Researcher: The target is an XRE family transcriptional regulator from Poribacteria bacterium, possibly just one domain of it. The site is mostly helical, and the binder is an antibody Fv.

Target sequence: MEESKTKIEYEESSGNVFKDLGLPNPEERLAKAQLALMIYDIIDERGLTQVEAARILGISQPKVSALRNGRLASFSIERLFSFLF

Starting binder: VH: DVQLQESGPSLVKPSQTLSLTCSVTGDSDTWDVWSWIRKFPGNRLEYMGYVFGEGFTFYNPSLKSRISITRDTSKNQYYLDLNSVTTEDTATYYCANGRLLYWGQGTLVTVSA VL: DIVLTQSPATLSVTPGNSVSLSCRASQSVGTYLHWYQQKSHESPRLLIKYVSTLLSGIPSRFSGSGSGTDFTLSINSVETEDFGMYFCQQNYSNTRTFGGGTKLEIK

The two are predicted to dock like this:
Amino acid sequence: MEESKTKIEYEESSGNVFKDLGLPNPEERLAKAQLALMIYDIIDERGLTQVEAARILGISQPKVSALRNGRLASFSIERLFSFLF
Amino acid sequence: DVQLQESGPSLVKPSQTLSLTCSVTGDSDTWDVWSWIRKFPGNRLEYMGYVFGEGFTFYNPSLKSRISITRDTSKNQYYLDLNSVTTEDTATYYCANGRLLYWGQGTLVTVSA
Amino acid sequence: DIVLTQSPATLSVTPGNSVSLSCRASQSVGTYLHWYQQKSHESPRLLIKYVSTLLSGIPSRFSGSGSGTDFTLSINSVETEDFGMYFCQQNYSNTRTFGGGTKLEIK
Repeated sequence: MEESKTKIEYEESSGNVFKDLGLPNPEERLAKAQLALMIYDIIDERGLTQVEAARILGISQPKVSALRNGRLASFSIERLFSFLF
Repeated sequence: DVQLQESGPSLVKPSQTLSLTCSVTGDSDTWDVWSWIRKFPGNRLEYMGYVFGEGFTFYNPSLKSRISITRDTSKNQYYLDLNSVTTEDTATYYCANGRLLYWGQGTLVTVSA
Repeated sequence: DIVLTQSPATLSVTPGNSVSLSCRASQSVGTYLHWYQQKSHESPRLLIKYVSTLLSGIPSRFSGSGSGTDFTLSINSVETEDFGMYFCQQNYSNTRTFGGGTKLEIK
């Protein structure tokens, strides 16, 4: 069975998955922030309001507010990465 | 709209730490990202870094361990510390939001003995 | 770092004429290329985001085009208020960079 890169990537904790794949682990907080800011660029490029962003991303407005304010602990790298598509 | 204003010393001696404050007022739906940029003599602009949310930071590798960007949420203020300055750090320093849409007026900092 | 090379360094123009300013990137930056104006004693002002999207309040005589590595800012019928410095800026990489600028001055 595969191995969707998405399936592997949504595991966020302590980085065993990232070590197994040889991916960098120690900057997980920075990577989340970078992904969130990439999501911001997409939202900004499309001119979306917070309400429209919530609808398109398929998440609640409190979750969009969490993204906007850098409260990223409840998001995995995989989840943030998935919002880019 | 958001307004930003830089404050701090205009003269710093070599080897000291340059410390600046960005005060943010106003209301907008922008993300909680705050940047520092500097403009050298000769019109060269350099992006220095940002702080996002509770303390996620990015620093330009050219500044490496000399730079620190921090915040005080209770005062809505953001801070730049640049350690071990030399005359090459003489520049106009700006704070801005994450998209570099809202900028402060800029403050000239001269590094001189 | 992604290097943005702007040309020409100085562009002299008579008001009423049209101009184009070039920005070339050392590698593709996708659509993450933005244009700023900076007049003497002022802070930079965002004119165009994402290659071609005009910011609210920017006159329609400004336009942007390009893709990948080659980008152009065009000003149709330059007005006296348009003179100053113009910078391109990319945020494709985490280390954001600015071009060296083009000075637009009266001929």

Modeller: Numbering runs sequentially along each chain. The heavy chain covers target Ala33, Ala36, Leu37, Tyr40 and the stretch around Arg68, while the light chain meets the acidic Asp41, Asp44 and Glu45. All structures and outcomes here come from prediction, with no assay behind them.

Researcher: What about tyrosine in place of heavy-chain Phe52, which lies against target Ala33, Ala36, Leu37 and Gly70, with histidine in place of light-chain Tyr50, which hydrogen-bonds to target Asp41 and Asp44?

Modeller: Predicted affinity falls sharply. The binder shifts, the tyrosine ends up at target Gly15 and Val17, and the histidine finds no stable partner. Losing hold of the acidic patch may be responsible.

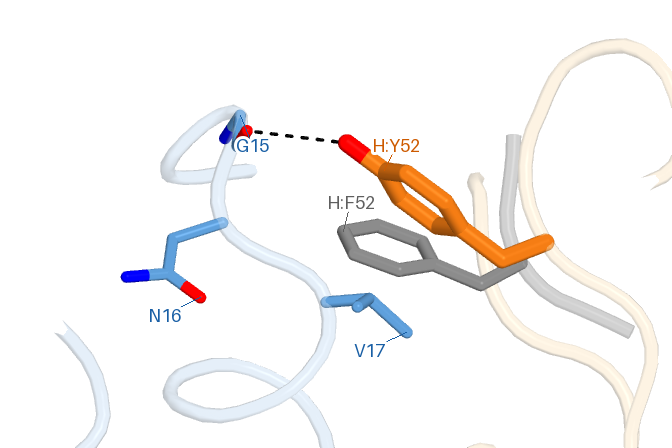
Tyrosine in place of heavy-chain Phe52 near target Gly15 and Val17, with the old side chain gray, the new orange and the target blue. Dashes in these pictures mark polar contacts in a single prediction; the discussion ignores those that don't recur across predictions.

Researcher: Take arginine in place of heavy-chain Tyr50, which contacts target Leu37, and asparagine in place of heavy-chain Phe52. Add serine in place of light-chain Thr31 and histidine in place of light-chain Asn91, which hydrogen-bond to target Glu45 and Asp41 respectively.

Modeller: This variant ranks far worse and has no reliable placement. Polar groups probably suit the nonpolar patch poorly, though no replacement is isolated.

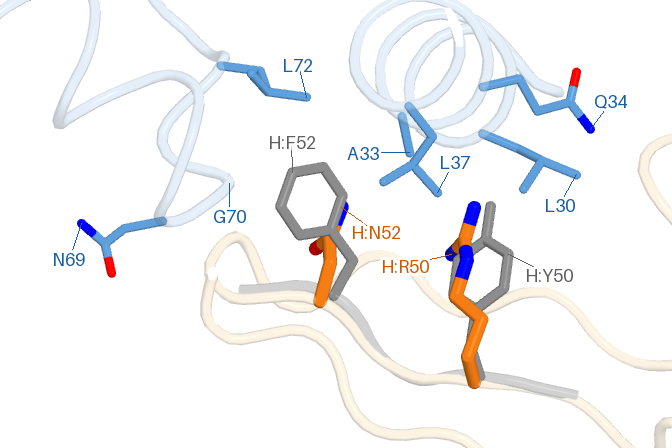
Arginine and asparagine in place of heavy-chain Tyr50 and Phe52, overlaid near target Ala33 and Leu37.

Researcher: And threonine in place of heavy-chain Asp29, whose backbone bonds to target Arg68, with lysine in place of light-chain Tyr32, which rests on target Asp41?

Modeller: The pair is predicted to be tolerated, without gain, so it is not kept. The lysine forms a salt bridge with Asp41 while the threonine only grazes Arg68, so the effects may cancel.

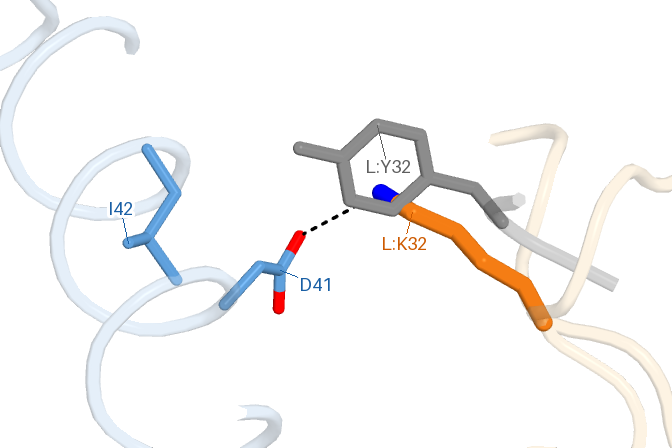
Lysine in place of light-chain Tyr32, beside target Asp41 and Ile42.

Researcher: What does glycine in place of heavy-chain Phe52 do alone, at that patch around target Leu37?

Modeller: Computed binding goes down steeply, and the binding mode becomes uncertain. Glycine has no side chain, so the ring's cover of this nonpolar surface likely matters.

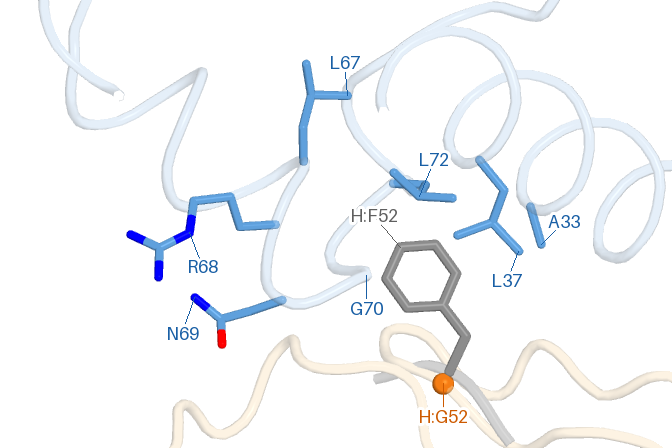
Glycine in place of heavy-chain Phe52, overlaid near target Ala33, Leu37 and Gly70.

Researcher: Suppose tyrosine in place of heavy-chain Phe52 comes with serine in place of light-chain Asn94, which brushes target Gln34.

Modeller: Predicted affinity rises, and this becomes the parent sequence. The tyrosine keeps the ring's contacts and adds a hydrogen bond to the backbone of target Leu67, while the serine has no steady partner. That bond plausibly helps, and the earlier drop with this tyrosine may reflect the accompanying histidine.

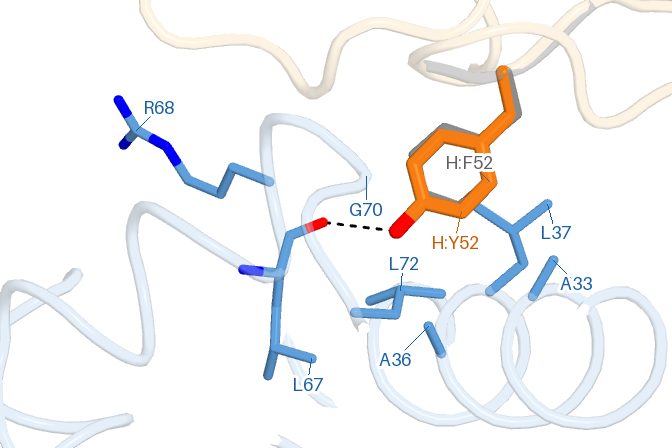
Tyrosine in place of heavy-chain Phe52, overlaid near target Ala33, Leu37 and Leu67.

Researcher: How about leucine in place of that heavy-chain Tyr52, with asparagine in place of heavy-chain Asp32, which meets target Arg68 backbone to backbone and touches Asn69?

Modeller: The variant ranks far worse, with no dependable pose. Leucine lacks both the flat ring and the hydroxyl, a possible cause, but the asparagine could contribute.

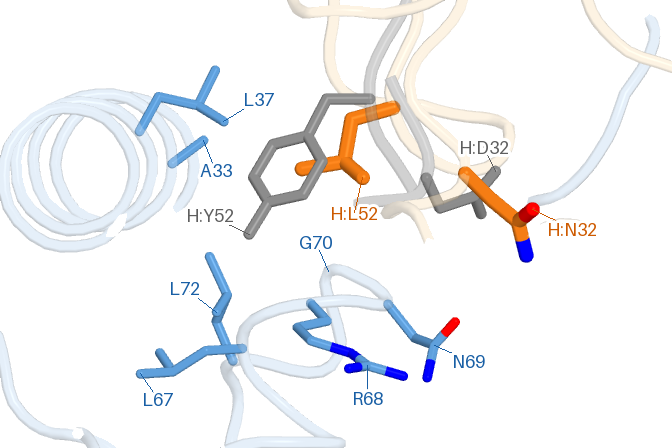
Leucine and asparagine in place of heavy-chain Tyr52 and Asp32, overlaid near target Leu67 and Arg68.

Researcher: Heavy-chain Arg99 lies against target Tyr40 and Asp44 and forms a salt bridge with Asp41. What about proline in place of Arg99?

Modeller: It is predicted to be very damaging. The binder moves, the proline just reaches target Asp20, and light-chain Tyr32 and Asn91 lose target Asp41. In this sequence, arginine's charge seems to anchor the acidic patch.

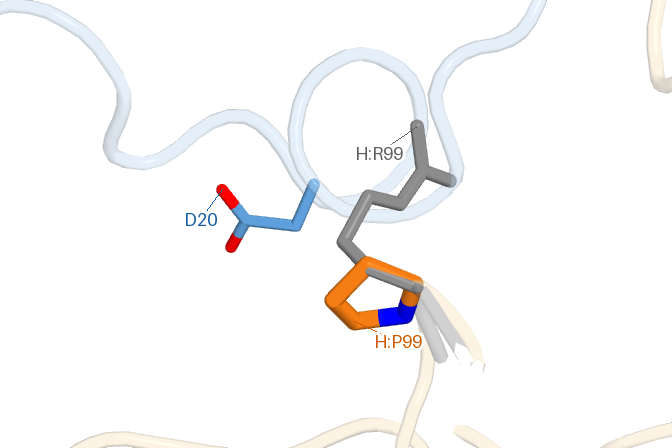
Proline in place of heavy-chain Arg99, overlaid near target Asp20.

Researcher: And tyrosine in place of heavy-chain Phe56, which touches target Arg29, Ala33 and Leu72?

Modeller: Predicted affinity increases, giving a new parent sequence. The ring's partners are unchanged, so they don't explain it. A shift in pose may: heavy-chain Trp31 gains a backbone hydrogen bond to target Tyr40, and heavy-chain Val33 and Phe58 reach target Leu37 and Leu30 respectively.

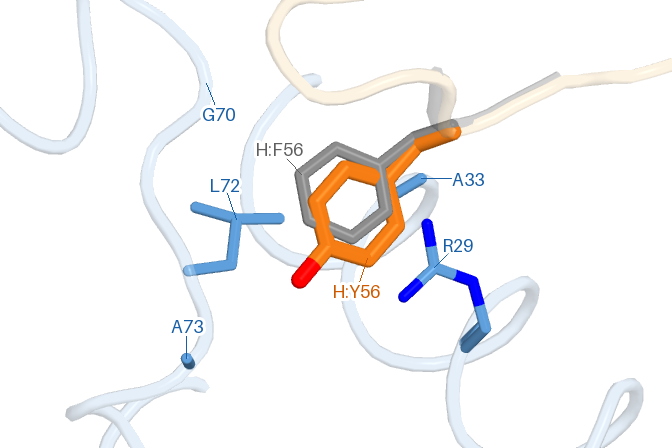
Tyrosine in place of heavy-chain Phe56, overlaid near target Arg29, Ala33 and Leu72.

Researcher: Consider phenylalanine in place of heavy-chain Val33, on target Leu37, with methionine in place of light-chain Ser93, which skims target Glu3.

Modeller: Computed binding goes down. The phenylalanine adds target Tyr40 and the methionine meets target Met38, but heavy-chain Arg99 and light-chain Lys49 lose their salt bridges. The extra bulk may push the binder out of register.

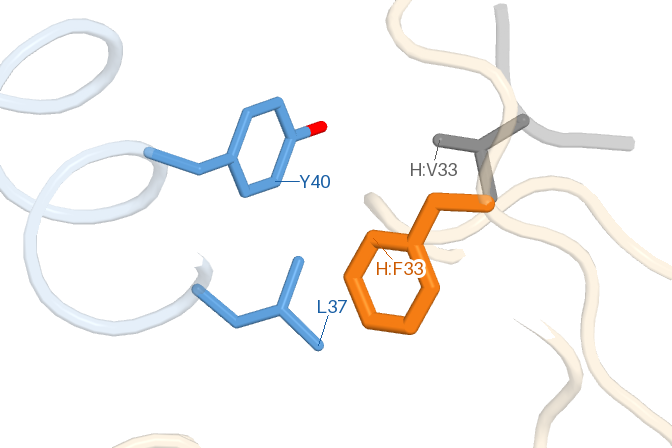
Phenylalanine in place of heavy-chain Val33, beside target Leu37 and Tyr40.

Researcher: Heavy-chain Trp31 spans target Leu37, Tyr40, Ile43, Leu67 and Arg68, and light-chain Ser94 now bonds to target Gln34. What about phenylalanine in place of Trp31 and aspartate in place of Ser94, with arginine in place of heavy-chain Tyr52 and phenylalanine in place of heavy-chain Tyr56?

Modeller: Predicted affinity decreases greatly, and no convincing complex emerges. A smaller ring at heavy-chain 31 and a charge over the nonpolar patch are both suspects.

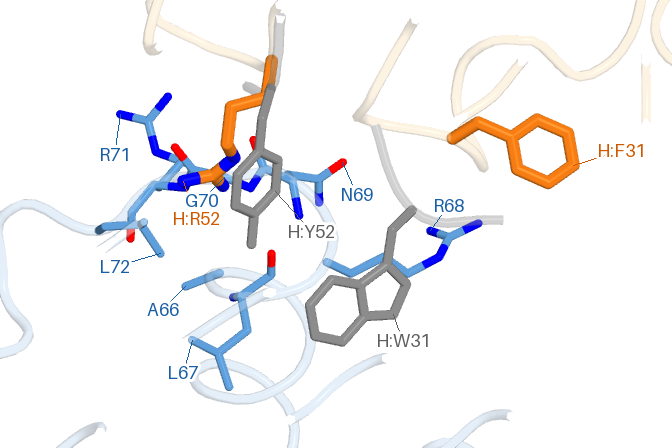
Phenylalanine and arginine in place of heavy-chain Trp31 and Tyr52, overlaid near target Leu67, Arg68 and Gly70.

Researcher: What of tyrosine in place of heavy-chain Gly53, which grazes target Asn69 and Gly70, with methionine in place of light-chain Lys49, a framework residue salt-bridged to target Asp44?

Modeller: That ranks far worse, leaving the pose unresolved. Crowding by the ring, the lost charge pair, or both could explain it.

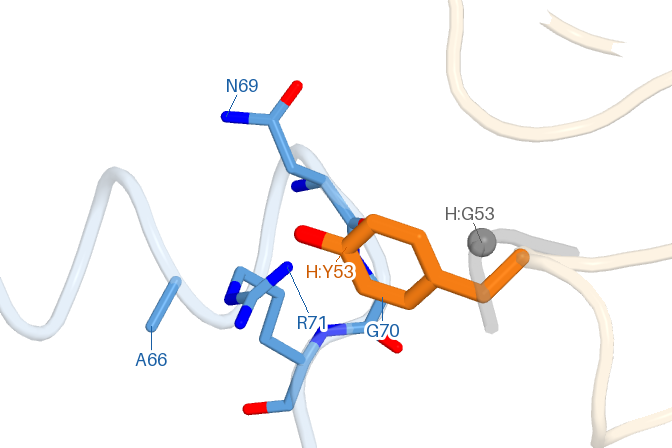
Tyrosine in place of heavy-chain Gly53, overlaid near target Asn69 and Gly70.

Researcher: How does proline in place of heavy-chain Arg99 fare in this parent sequence, where arginine contacts target Tyr40, Asp41 and Asp44?

Modeller: Predicted affinity again falls steeply, now without a trustworthy pose. Presumably nothing here makes up for the salt bridge to Asp41.

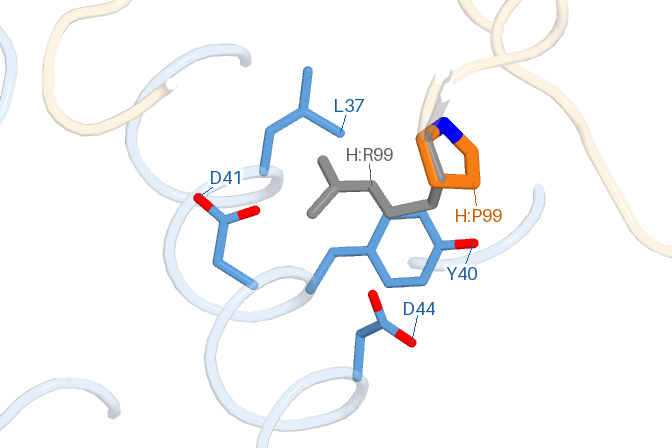
Proline in place of heavy-chain Arg99, overlaid near target Tyr40, Asp41 and Asp44.

Researcher: And phenylalanine in place of heavy-chain Tyr56, by target Arg29, Ala33 and Leu72, with asparagine in place of light-chain Tyr32, on target Asp41?

Modeller: This ranks worse. The phenylalanine moves toward target Phe18 and Leu30, and the asparagine hardly reaches Asp41. The contacts that arrived with heavy-chain Tyr56 vanish, which fits a preference for tyrosine there.

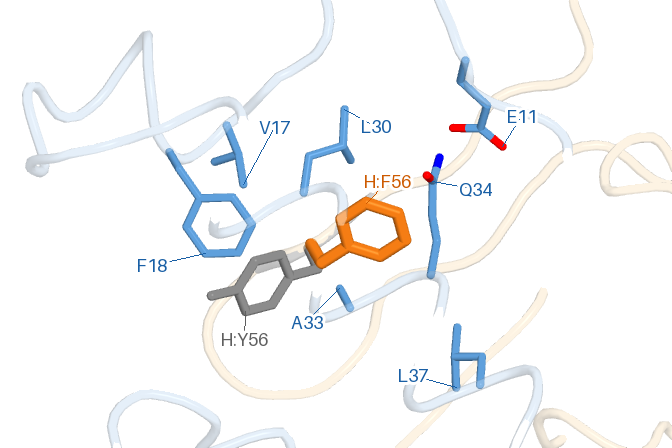
Phenylalanine in place of heavy-chain Tyr56, overlaid near target Phe18, Leu30 and Ala33.

Researcher: Take leucine in place of heavy-chain Asp27, which has no steady contact, and aspartate in place of heavy-chain Gly55, which brushes target Arg29. Add proline in place of heavy-chain Arg99 and phenylalanine in place of light-chain Tyr32, both at target Asp41.

Modeller: The combination is predicted to be advantageous and becomes the parent sequence. The aspartate's backbone bonds to Arg29, the phenylalanine stays on Asp41, and the leucine remains out of contact. In a shifted pose, the proline and heavy-chain Leu100 rest against target Tyr40, and light-chain Tyr50 hydrogen-bonds to Asp41. This rearrangement may compensate for the arginine, but no single replacement can be credited.

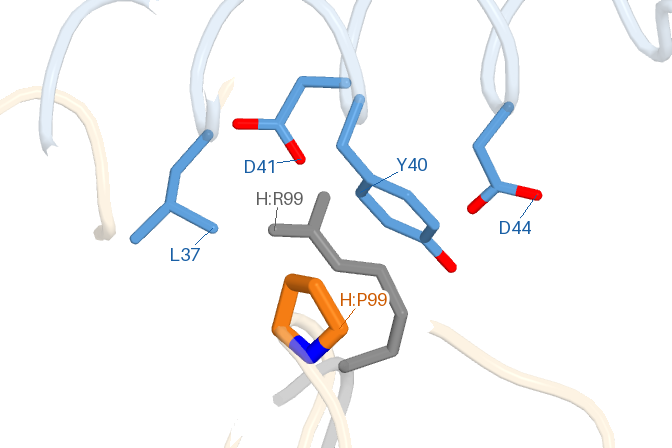
Proline in place of heavy-chain Arg99, near target Tyr40 and Asp41.

Researcher: What about tyrosine in place of light-chain Phe32, on target Asp41, and asparagine in place of light-chain Ser94, which now just brushes target Gln34?

Modeller: Predicted affinity holds about level, and the parent sequence stays. The ring keeps Asp41 and the asparagine settles against Gln34, suggesting that both positions accept either residue.

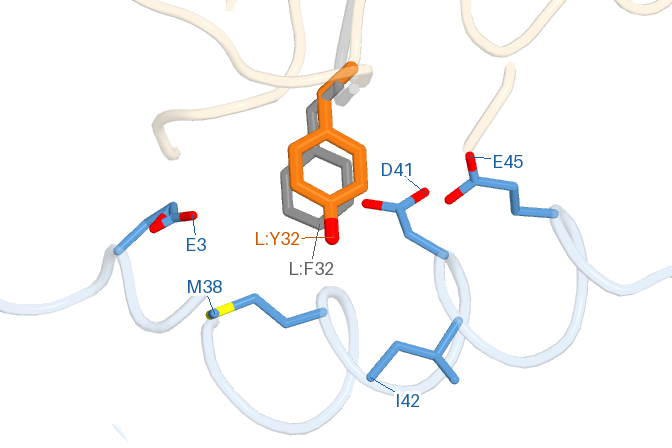
Tyrosine in place of light-chain Phe32, near target Asp41 and Glu45.

Researcher: And tyrosine in place of heavy-chain Leu100, which touches target Tyr40?

Modeller: Computed binding goes down markedly. The tyrosine hydrogen-bonds to target Asp44 instead, and other contacts appear, so losing the nonpolar fit against Tyr40 may outweigh those gains.

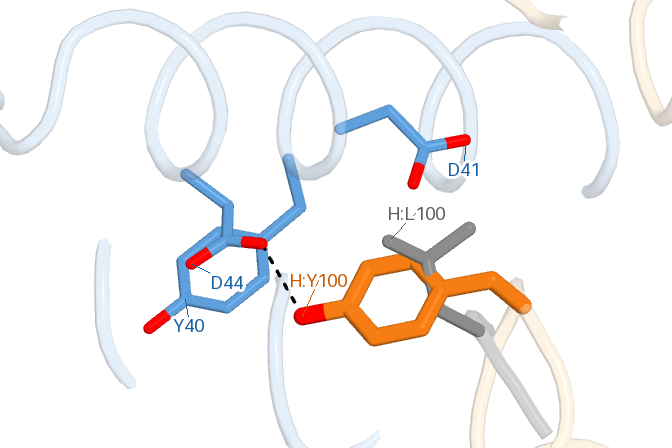
Tyrosine in place of heavy-chain Leu100, near target Tyr40 and Asp44.

Researcher: Which design is best overall?

Modeller: The one with heavy-chain Leu27, Tyr52, Asp55, Tyr56 and Pro99 and light-chain Phe32 and Ser94. It ranks far better than the start, with a confidently predicted interface.

Final binder: VH: DVQLQESGPSLVKPSQTLSLTCSVTGLSDTWDVWSWIRKFPGNRLEYMGYVYGEDYTFYNPSLKSRISITRDTSKNQYYLDLNSVTTEDTATYYCANGPLLYWGQGTLVTVSA VL: DIVLTQSPATLSVTPGNSVSLSCRASQSVGTFLHWYQQKSHESPRLLIKYVSTLLSGIPSRFSGSGSGTDFTLSINSVETEDFGMYFCQQNYSSTRTFGGGTKLEIK

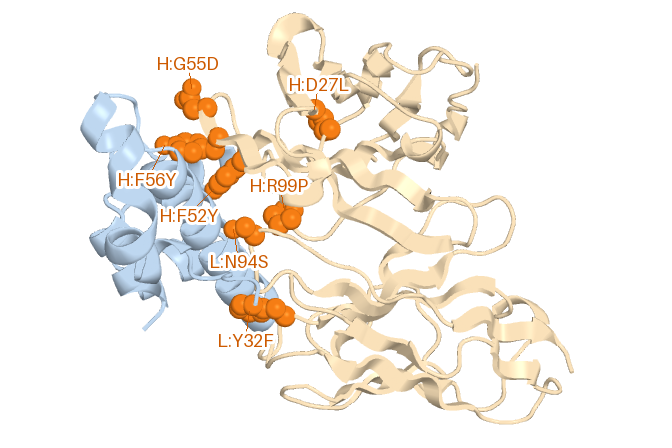
The final complex, target pale blue and binder pale orange, with side chains that differ from the start as orange spheres.

Researcher: What does this target want from a binder?

Modeller: The predictions favor aromatic cover from the heavy chain: Tyr52 over target Ala33, Ala36 and Leu37, bonding to the Leu67 backbone, and Tyr56 by target Arg29 and Leu72. Heavy-chain Trp31 and Leu100 meet target Tyr40, and the heavy-chain Asp29 and Asp32 backbones hold target Arg68. The acidic target Asp41, Asp44 and Glu45 are served by hydrogen-bond donors and positive charge, from light-chain Thr31, Lys49, Tyr50 and Asn91.

They argue against stripping the ring from heavy-chain 52 or putting tyrosine at heavy-chain 100. Bulk at heavy-chain 33 or 53 and replacing light-chain Lys49 or Tyr50 also look risky, though those appear only in combinations. Proline at heavy-chain 99 is favored only with its companion replacements; otherwise the predictions prefer arginine.